A nanobody against a Spongiibacteraceae dehydrogenase, variant by variant

The target is a dehydrogenase from Spongiibacteraceae, and the sequence used here may be a single domain of it. The site is mostly helical and mixes hydrophobic side chains with acidic and other polar ones.

Target sequence: MQSRNEYFYQLFSELQKQCKDKVAGHLGHSEESNEQLLNDLDTLLKQFGQKTDYVDLGGDILQRIISHYPDITPLMHRDLLWFCGGQCLHYLGDEELERYQLIEERYFQAEAANYREIRAQAFGMH

Starting nanobody sequence: QVQLQESGGGLVQPGGSLRLSCAASGTIFSLLLLGWYRQAPGKERELVASIGRRGRTYYAESVEGRFTISRDNVKNTLYLQMNSLKPEDTAMYYCRDLTSQSWGQGTQVTVSS

Here is the predicted structure of the unmutated complex.
Amino acid sequence: MQSRNEYFYQLFSELQKQCKDKVAGHLGHSEESNEQLLNDLDTLLKQFGQKTDYVDLGGDILQRIISHYPDITPLMHRDLLWFCGGQCLHYLGDEELERYQLIEERYFQAEAANYREIRAQAFGMH
Amino acid sequence: QVQLQESGGGLVQPGGSLRLSCAASGTIFSLLLLGWYRQAPGKERELVASIGRRGRTYYAESVEGRFTISRDNVKNTLYLQMNSLKPEDTAMYYCRDLTSQSWGQGTQVTVSS
């Protein structure tokens, strides 16, 4: 029984881990830029699921990674773009969006739903 | 920061019609995946209809053939045309953005003789 919030929290936690691995030991960007990215990720995870602007912060983080961290971008799970919405939806194709629509409809109607399983079924994953 | 505002609810006799509207702002409307939900007194909120970015639609079995969901990307408005209304359709109707999980405030539809 994995909730939608637990699913996306886990994906952001994995992104944080990748960011720490890539920026803390590698000098591709300014130290200030790297610190801001890691601090924002920490803030996002601490505020996750609360009535704050954490979703907007998430979207800002993802766009910053896409624009300035091409070595991290391929490691970022595309579901995060769906979760954050807004301008992030520009990066998703129409077929992906149809799958996300199906996921959200099924998740809303299901009792004791596992978001990961519903997502896997919609995308035909192993 | 999607903002959703429903309107068009009211009191109608069985067999009548209503058209609900949902004005959306705060984002690029044409990118949204949208739906209508309803909640009858003492019941859980349920999906009524949804519409995708390219206009692909889904309907709950209980309303198929009677309700039509549509969107106008120029006016940034989602619609629900409700025909052949039954007392069972009495509920608070909500517009929802499936991406942000945002809800409107709801509009009441009451079907009674």

All structures and binding outcomes described here are computational predictions, not measurements.

In the starting model, the binder's CDR1 loop lies against target Trp82, Leu89, His90, Leu97 and Gln101. CDR2 meets the target's acidic Asp94, Glu98 and Glu105, CDR3 reaches target Arg4 and Trp82, and framework side chains gather around target Phe108. Each variant is made from, and compared with, the best design so far, called the template. The starting nanobody is the first template.

The substitution p.Arg56His, in CDR2, gives a predicted loss. Binder Arg56 rests against target Glu98 and forms a salt bridge with it, which a shorter, mostly neutral histidine might struggle to keep. The variant cannot be placed reliably on the target, however, so the cause is uncertain.

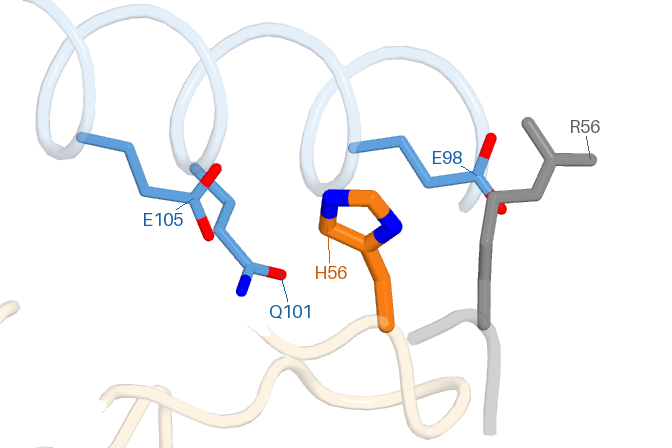
The p.Arg56His substitution, with the old side chain in gray, the new one in orange, and target Glu98, Gln101 and Glu105 in blue. Only one of the repeated predictions is pictured each time, with dashes for its possible hydrogen bonds; the text follows the consensus of the predictions, so the two can differ.

In CDR1, p.Thr27Asn ranks lower than the template. The threonine only grazes target Gly86, and the asparagine variant yields no trustworthy model of the complex. So faint an original contact does not explain the loss.

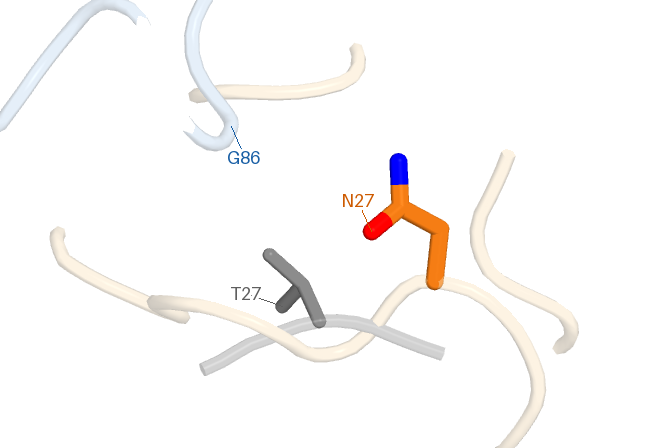
Close-up of p.Thr27Asn with target Gly86.

With p.Leu33Trp, also in CDR1, predicted affinity decreases. The leucine nestles against target Trp82, Leu97 and Gln101. No dependable arrangement emerges for tryptophan, but a reasonable inference is that its double ring is too large for the space among these residues.

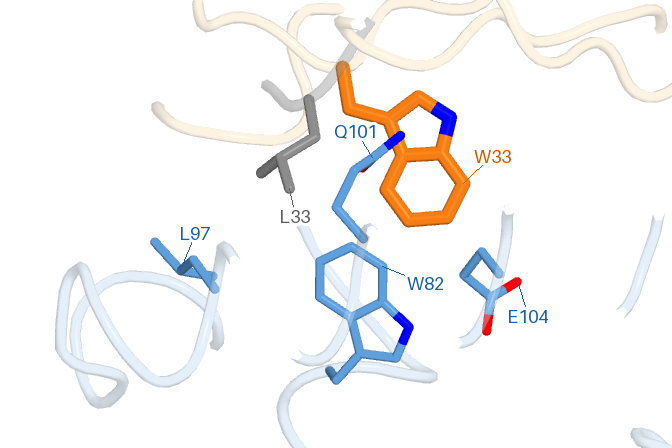
Close-up of p.Leu33Trp with target Trp82, Leu97, Gln101 and Glu104.

The nearby p.Leu31Gly is expected to hurt. Binder Leu31 covers target Leu89 and His90, whereas the variant's placement is unresolved. Glycine has no side chain to bury and makes a loop more flexible, and either effect could contribute.

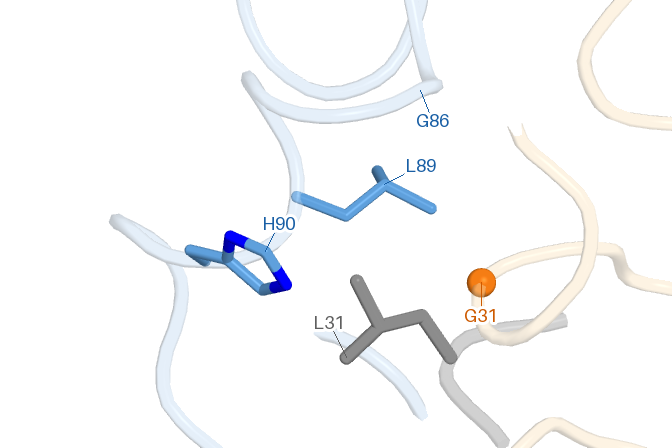
Close-up of p.Leu31Gly with target Gly86, Leu89 and His90.

In CDR3, p.Thr99Gln is predicted to strengthen binding. Threonine lies against target Trp82 and Leu89 while its backbone hydrogen-bonds to target Arg4. Glutamine keeps that bond and the Trp82 contact, trades Leu89 for target Gly85, and adds hydrogen bonds to the backbone of target Trp82 and Phe83. The reach of its amide probably accounts for the gain, even though binder Arg53 loses a hydrogen bond to the backbone of target Leu92. This variant becomes the template.

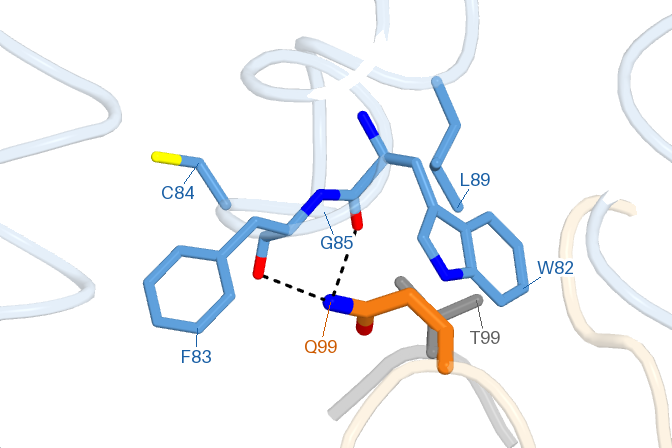
Close-up of p.Thr99Gln with target Trp82, Phe83, Cys84, Gly85 and Leu89.

Further along the binder's CDR3, p.Gln101Trp ranks lower. The glutamine sits against target Arg4 and hydrogen-bonds to target Glu104. A bulky aromatic ring may suit these charged neighbours poorly, though the variant's model is too uncertain to show its contacts.

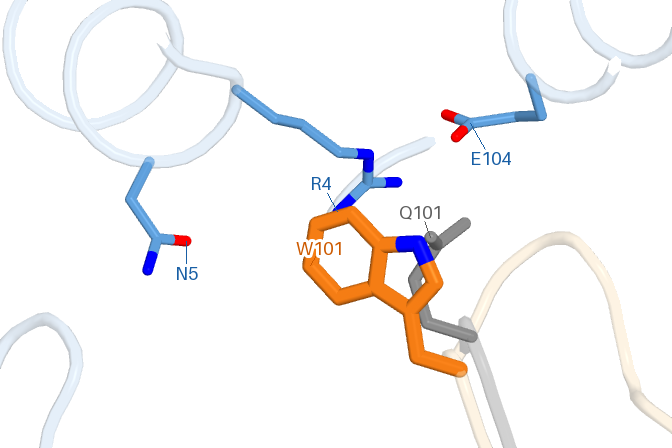
Close-up of binder p.Gln101Trp with target Arg4, Asn5 and Glu104.

Back in CDR2, p.Arg56Thr leaves predicted affinity about the same. In this template Arg56 touches target Glu98 without a salt bridge, and threonine hardly reaches it. Binder Arg54 picks up a salt bridge to Glu98, which may compensate. Arginine is thus dispensable at position 56 here, so lost charge alone is a doubtful explanation for the earlier histidine result. The template is unchanged.

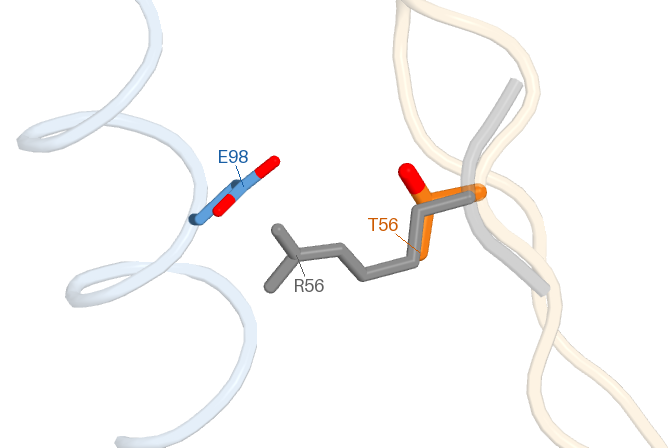
Close-up of p.Arg56Thr with target Glu98.

The variant p.Arg54His, in the same loop, ranks level with the template and is not kept. Arginine forms a salt bridge with target Asp94, while histidine stays against that aspartate and hydrogen-bonds to it. A close polar partner for Asp94 appears to be enough, even without a full positive charge.

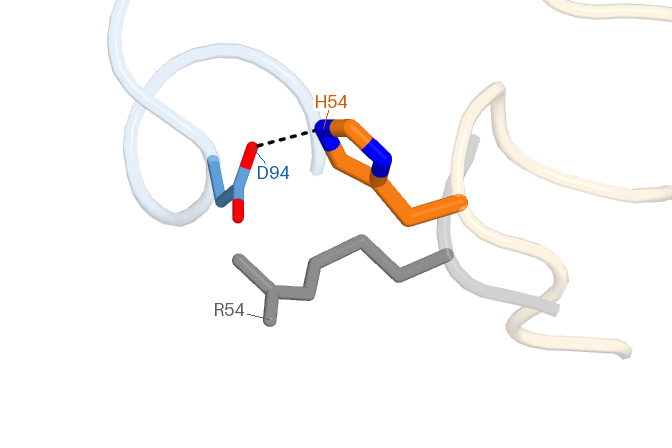
Close-up of p.Arg54His with target Asp94.

For p.Arg96His, in CDR3, the prediction is essentially unchanged. The arginine leans on target Phe108, and histidine makes no lasting contact with the target. Binder Tyr37, Arg45 and Trp103 also cover that ring, which may be why the lost contact costs so little. The template keeps Arg96.

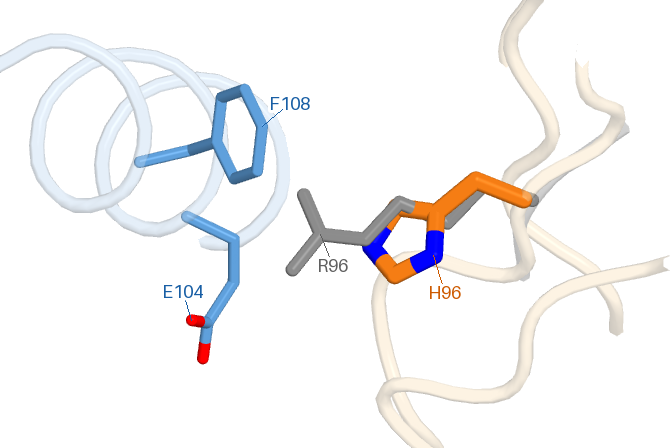
Close-up of p.Arg96His with target Glu104 and Phe108.

At the end of CDR2, p.Tyr58Pro gives a large predicted gain. Tyrosine has no consistent target contact, and proline merely brushes target Gln101 and Glu105, so direct contacts do not explain a change of this size. Proline restricts the backbone and might favor a useful shape of CDR2, or removing the ring might let the surfaces settle together, but both ideas are conjecture. The variant becomes the template.

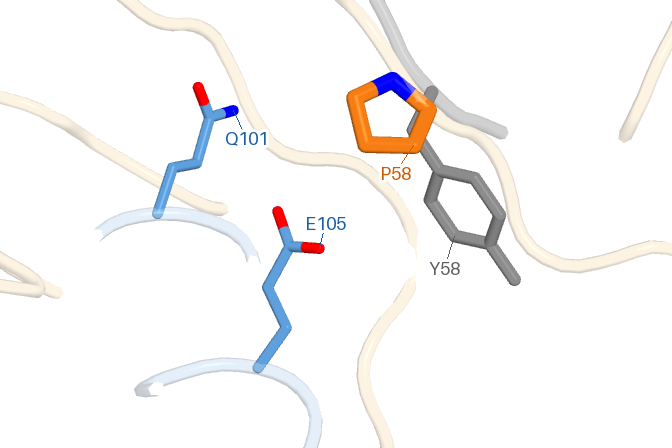
Close-up of p.Tyr58Pro with target Gln101 and Glu105.

When p.Ile28Ser in CDR1 is combined with p.Arg54Lys in CDR2, predicted affinity increases. Isoleucine only skims target Gln87 and His90, and serine has no persistent contact. Lysine preserves both the packing and the salt bridge that arginine makes with target Asp94. Elsewhere, binder Gln101 loses its hydrogen bond to target Glu104. These changes offer no clear reason for the gain, and neither substitution can be credited alone. Both pass into the template.

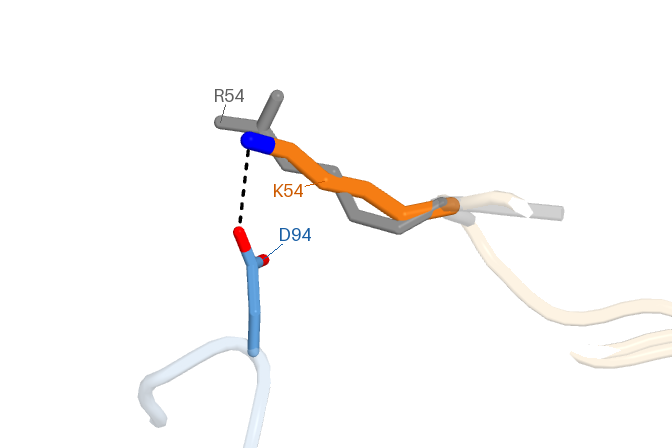
Close-up of p.Arg54Lys with target Asp94.

The pair p.Leu31Ile and p.Lys54Ser is predicted to weaken binding. Leucine's packing against target His90 gives way to isoleucine's glancing contacts with target Gly86 and Leu89. Serine gives up the salt bridge with target Asp94 and hydrogen-bonds to target Glu98 instead. New contacts from binder Ile51, Leu98 and Gln99, to target Gln101, Glu105 and Leu89 respectively, apparently do not compensate. Either substitution could be responsible, and neither is kept.

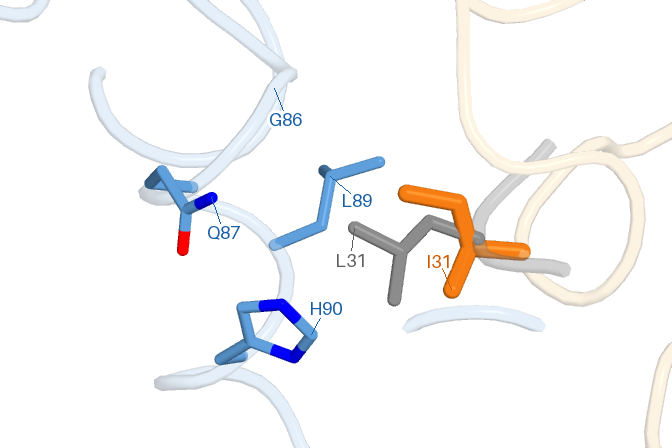
Close-up of p.Leu31Ile with target Gly86, Gln87, Leu89 and His90.

In CDR1, p.Leu33Val is expected to help. Valine retains leucine's contacts with target Trp82 and Gln101 but no longer reaches target Leu97. Meanwhile, binder Leu31 gains packing against target Leu89, and binder Leu98 against target Glu104. A smaller side chain may let the surrounding interface close up, which also fits the predicted loss with tryptophan. Val33 joins the template.

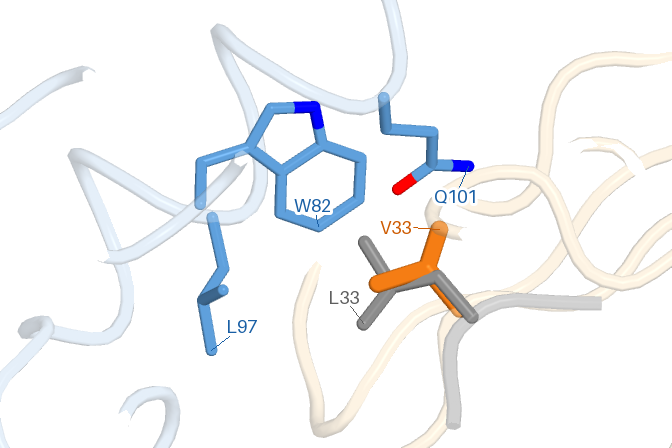
Close-up of p.Leu33Val with target Trp82, Leu97 and Gln101.

The substitution p.Leu31Phe is predicted to be neutral. Like leucine, phenylalanine covers target Leu89 and His90. Binder Ser28 gains a hydrogen bond to His90, while binder Arg53 loses its bond to the backbone of target Leu92, which has re-formed in this template, and binder Leu98 comes away from target Gln101. These shifts may roughly cancel, and Leu31 stays.

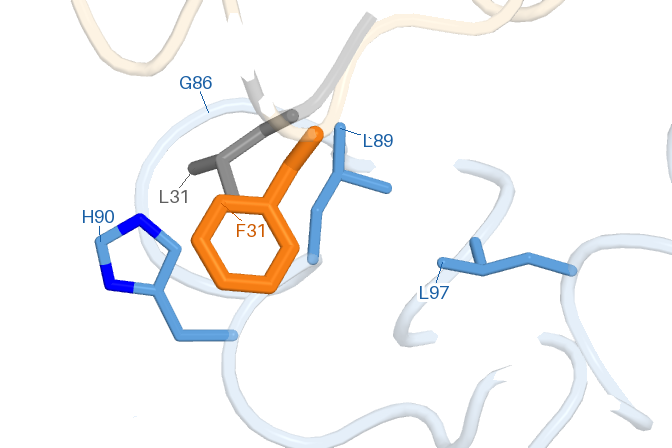
Close-up of p.Leu31Phe with target Gly86, Leu89, His90 and Leu97.

In CDR3, p.Leu98Ile gives a large predicted loss. Leucine lies along a target helix, touching Gln101, Glu104 and Glu105, whereas isoleucine retains only Glu104. The two residues are isomers, but isoleucine branches right beside the backbone, which probably keeps it from spreading across the same surface. A chemically conservative substitution can still be a substantial change of shape.

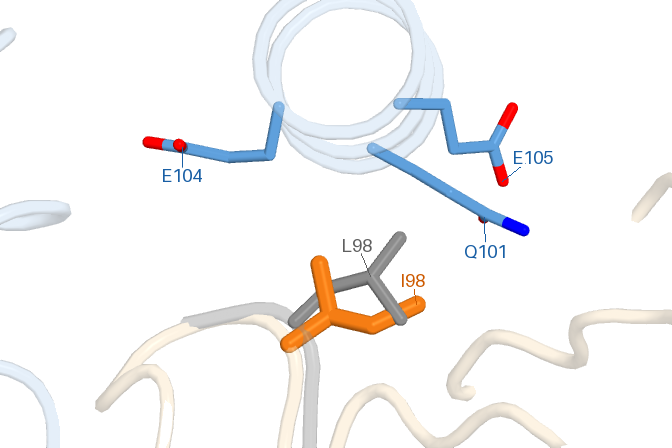
Close-up of p.Leu98Ile with target Gln101, Glu104 and Glu105.

At the adjacent position, p.Gln99Val ranks lower. Valine keeps the backbone hydrogen bond to target Arg4 and touches target Trp82 and Leu89, much as threonine does in the starting design. It cannot make glutamine's hydrogen bonds to the backbone of target Trp82 and Phe83, and it loses target Gly85. That likely explains the loss, despite a restored bond between binder Gln101 and target Glu104.

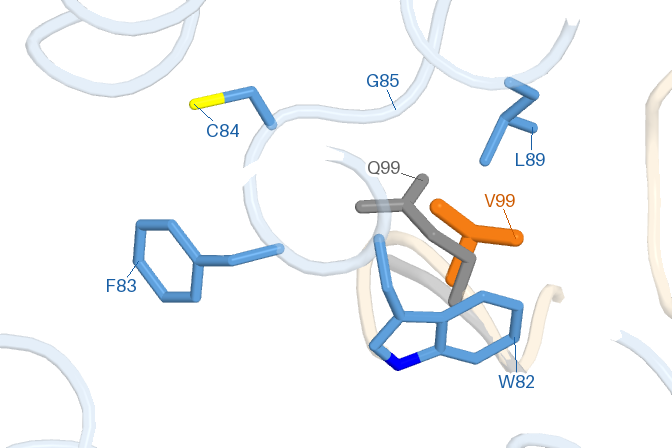
Close-up of p.Gln99Val with target Trp82, Phe83, Cys84, Gly85 and Leu89.

With p.Gly55Leu, in CDR2, predicted affinity holds steady. Neither residue engages the target consistently, so the added side chain presumably has little to offer or disturb. The template retains glycine.

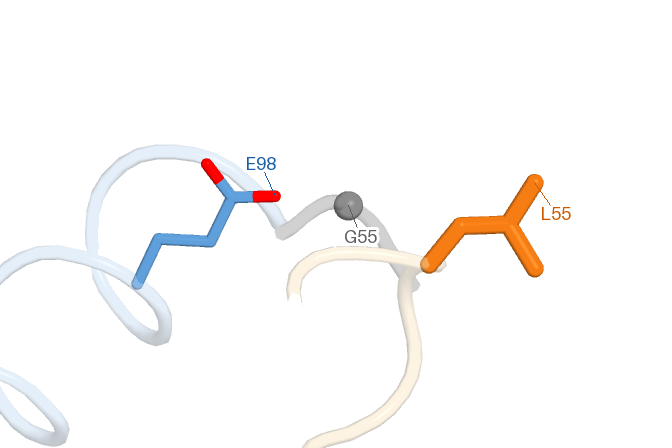
Close-up of p.Gly55Leu with target Glu98.

Also in CDR2, p.Ile51Ala makes no appreciable predicted difference and is not carried forward. Both residues make only marginal contact with target Gln101. Binder Arg56 gains a salt bridge to target Glu105, a reminder that an extra charge pair in a model need not raise its rank.

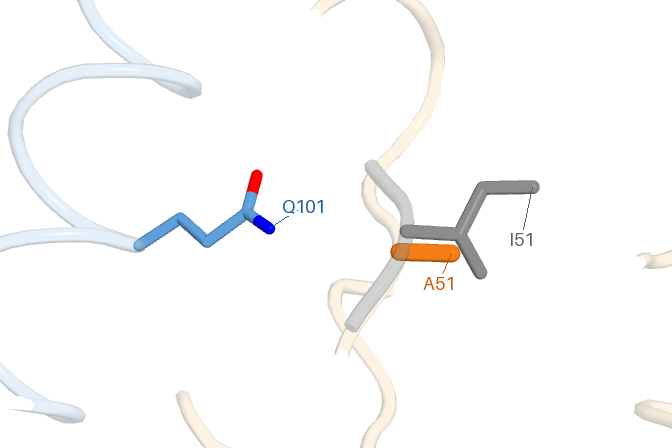
Close-up of p.Ile51Ala with target Gln101.

In CDR3, p.Gln99Ile is predicted to weaken binding sharply. Isoleucine lacks the amide with which glutamine bonds to the backbone of target Trp82 and Phe83. It is branched like valine but bulkier, so crowding may add to the penalty, although no reliable structure is available to check this. Gln99 stays.

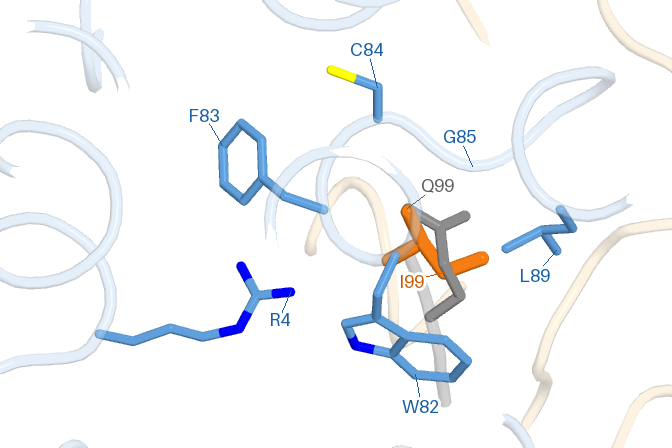
Close-up of p.Gln99Ile with target Arg4, Trp82, Phe83, Cys84, Gly85 and Leu89.

The best design overall carries p.Ile28Ser, p.Leu33Val, p.Arg54Lys, p.Tyr58Pro and p.Thr99Gln. It ranks far higher than the starting nanobody, and its interface is predicted with confidence.

Final nanobody sequence: QVQLQESGGGLVQPGGSLRLSCAASGTSFSLLVLGWYRQAPGKERELVASIGRKGRTPYAESVEGRFTISRDNVKNTLYLQMNSLKPEDTAMYYCRDLQSQSWGQGTQVTVSS

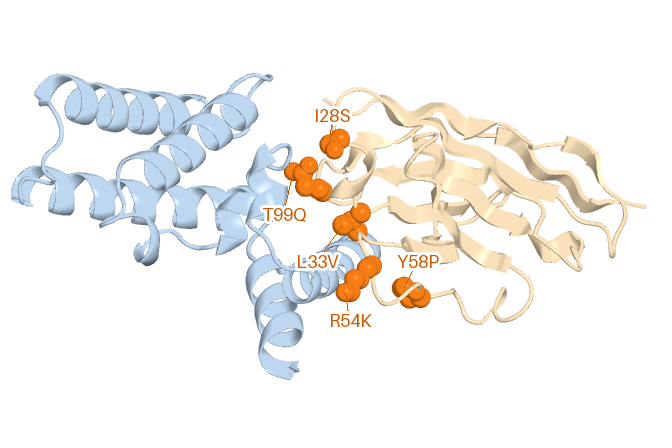
The whole final complex, with the target in pale blue, the binder in pale orange, and side chains that differ from the start as orange spheres.

Against this target, the predictions favor a CDR3 with leucine at position 98, lying along target Gln101, Glu104 and Glu105, and glutamine at 99, reaching the backbone of target Trp82 and Phe83. In CDR1 they favor a compact valine at 33 beside target Trp82, and leucine or phenylalanine at 31 over target Leu89 and His90. In CDR2 they favor proline at 58, for reasons the contacts leave open, and appear to prefer a partner for target Asp94 at 54, whether lysine, arginine or histidine.

Other parts of the modelled interface are never varied, so their preferences are unknown. Binder Tyr37, Arg45 and Trp103 surround target Phe108, binder Leu47 and Ser50 meet target Glu105, and binder Arg53 pairs with target Asp94. Binder positions 51, 55 and 96 each tolerate the one substitution tried.

The predictions disfavor tryptophan at binder positions 33 and 101, glycine at 31, asparagine at 27, histidine at 56, and isoleucine at 31 combined with serine at 54. Most clearly, they disfavor side chains that branch beside the backbone at 98 and 99, isoleucine above all.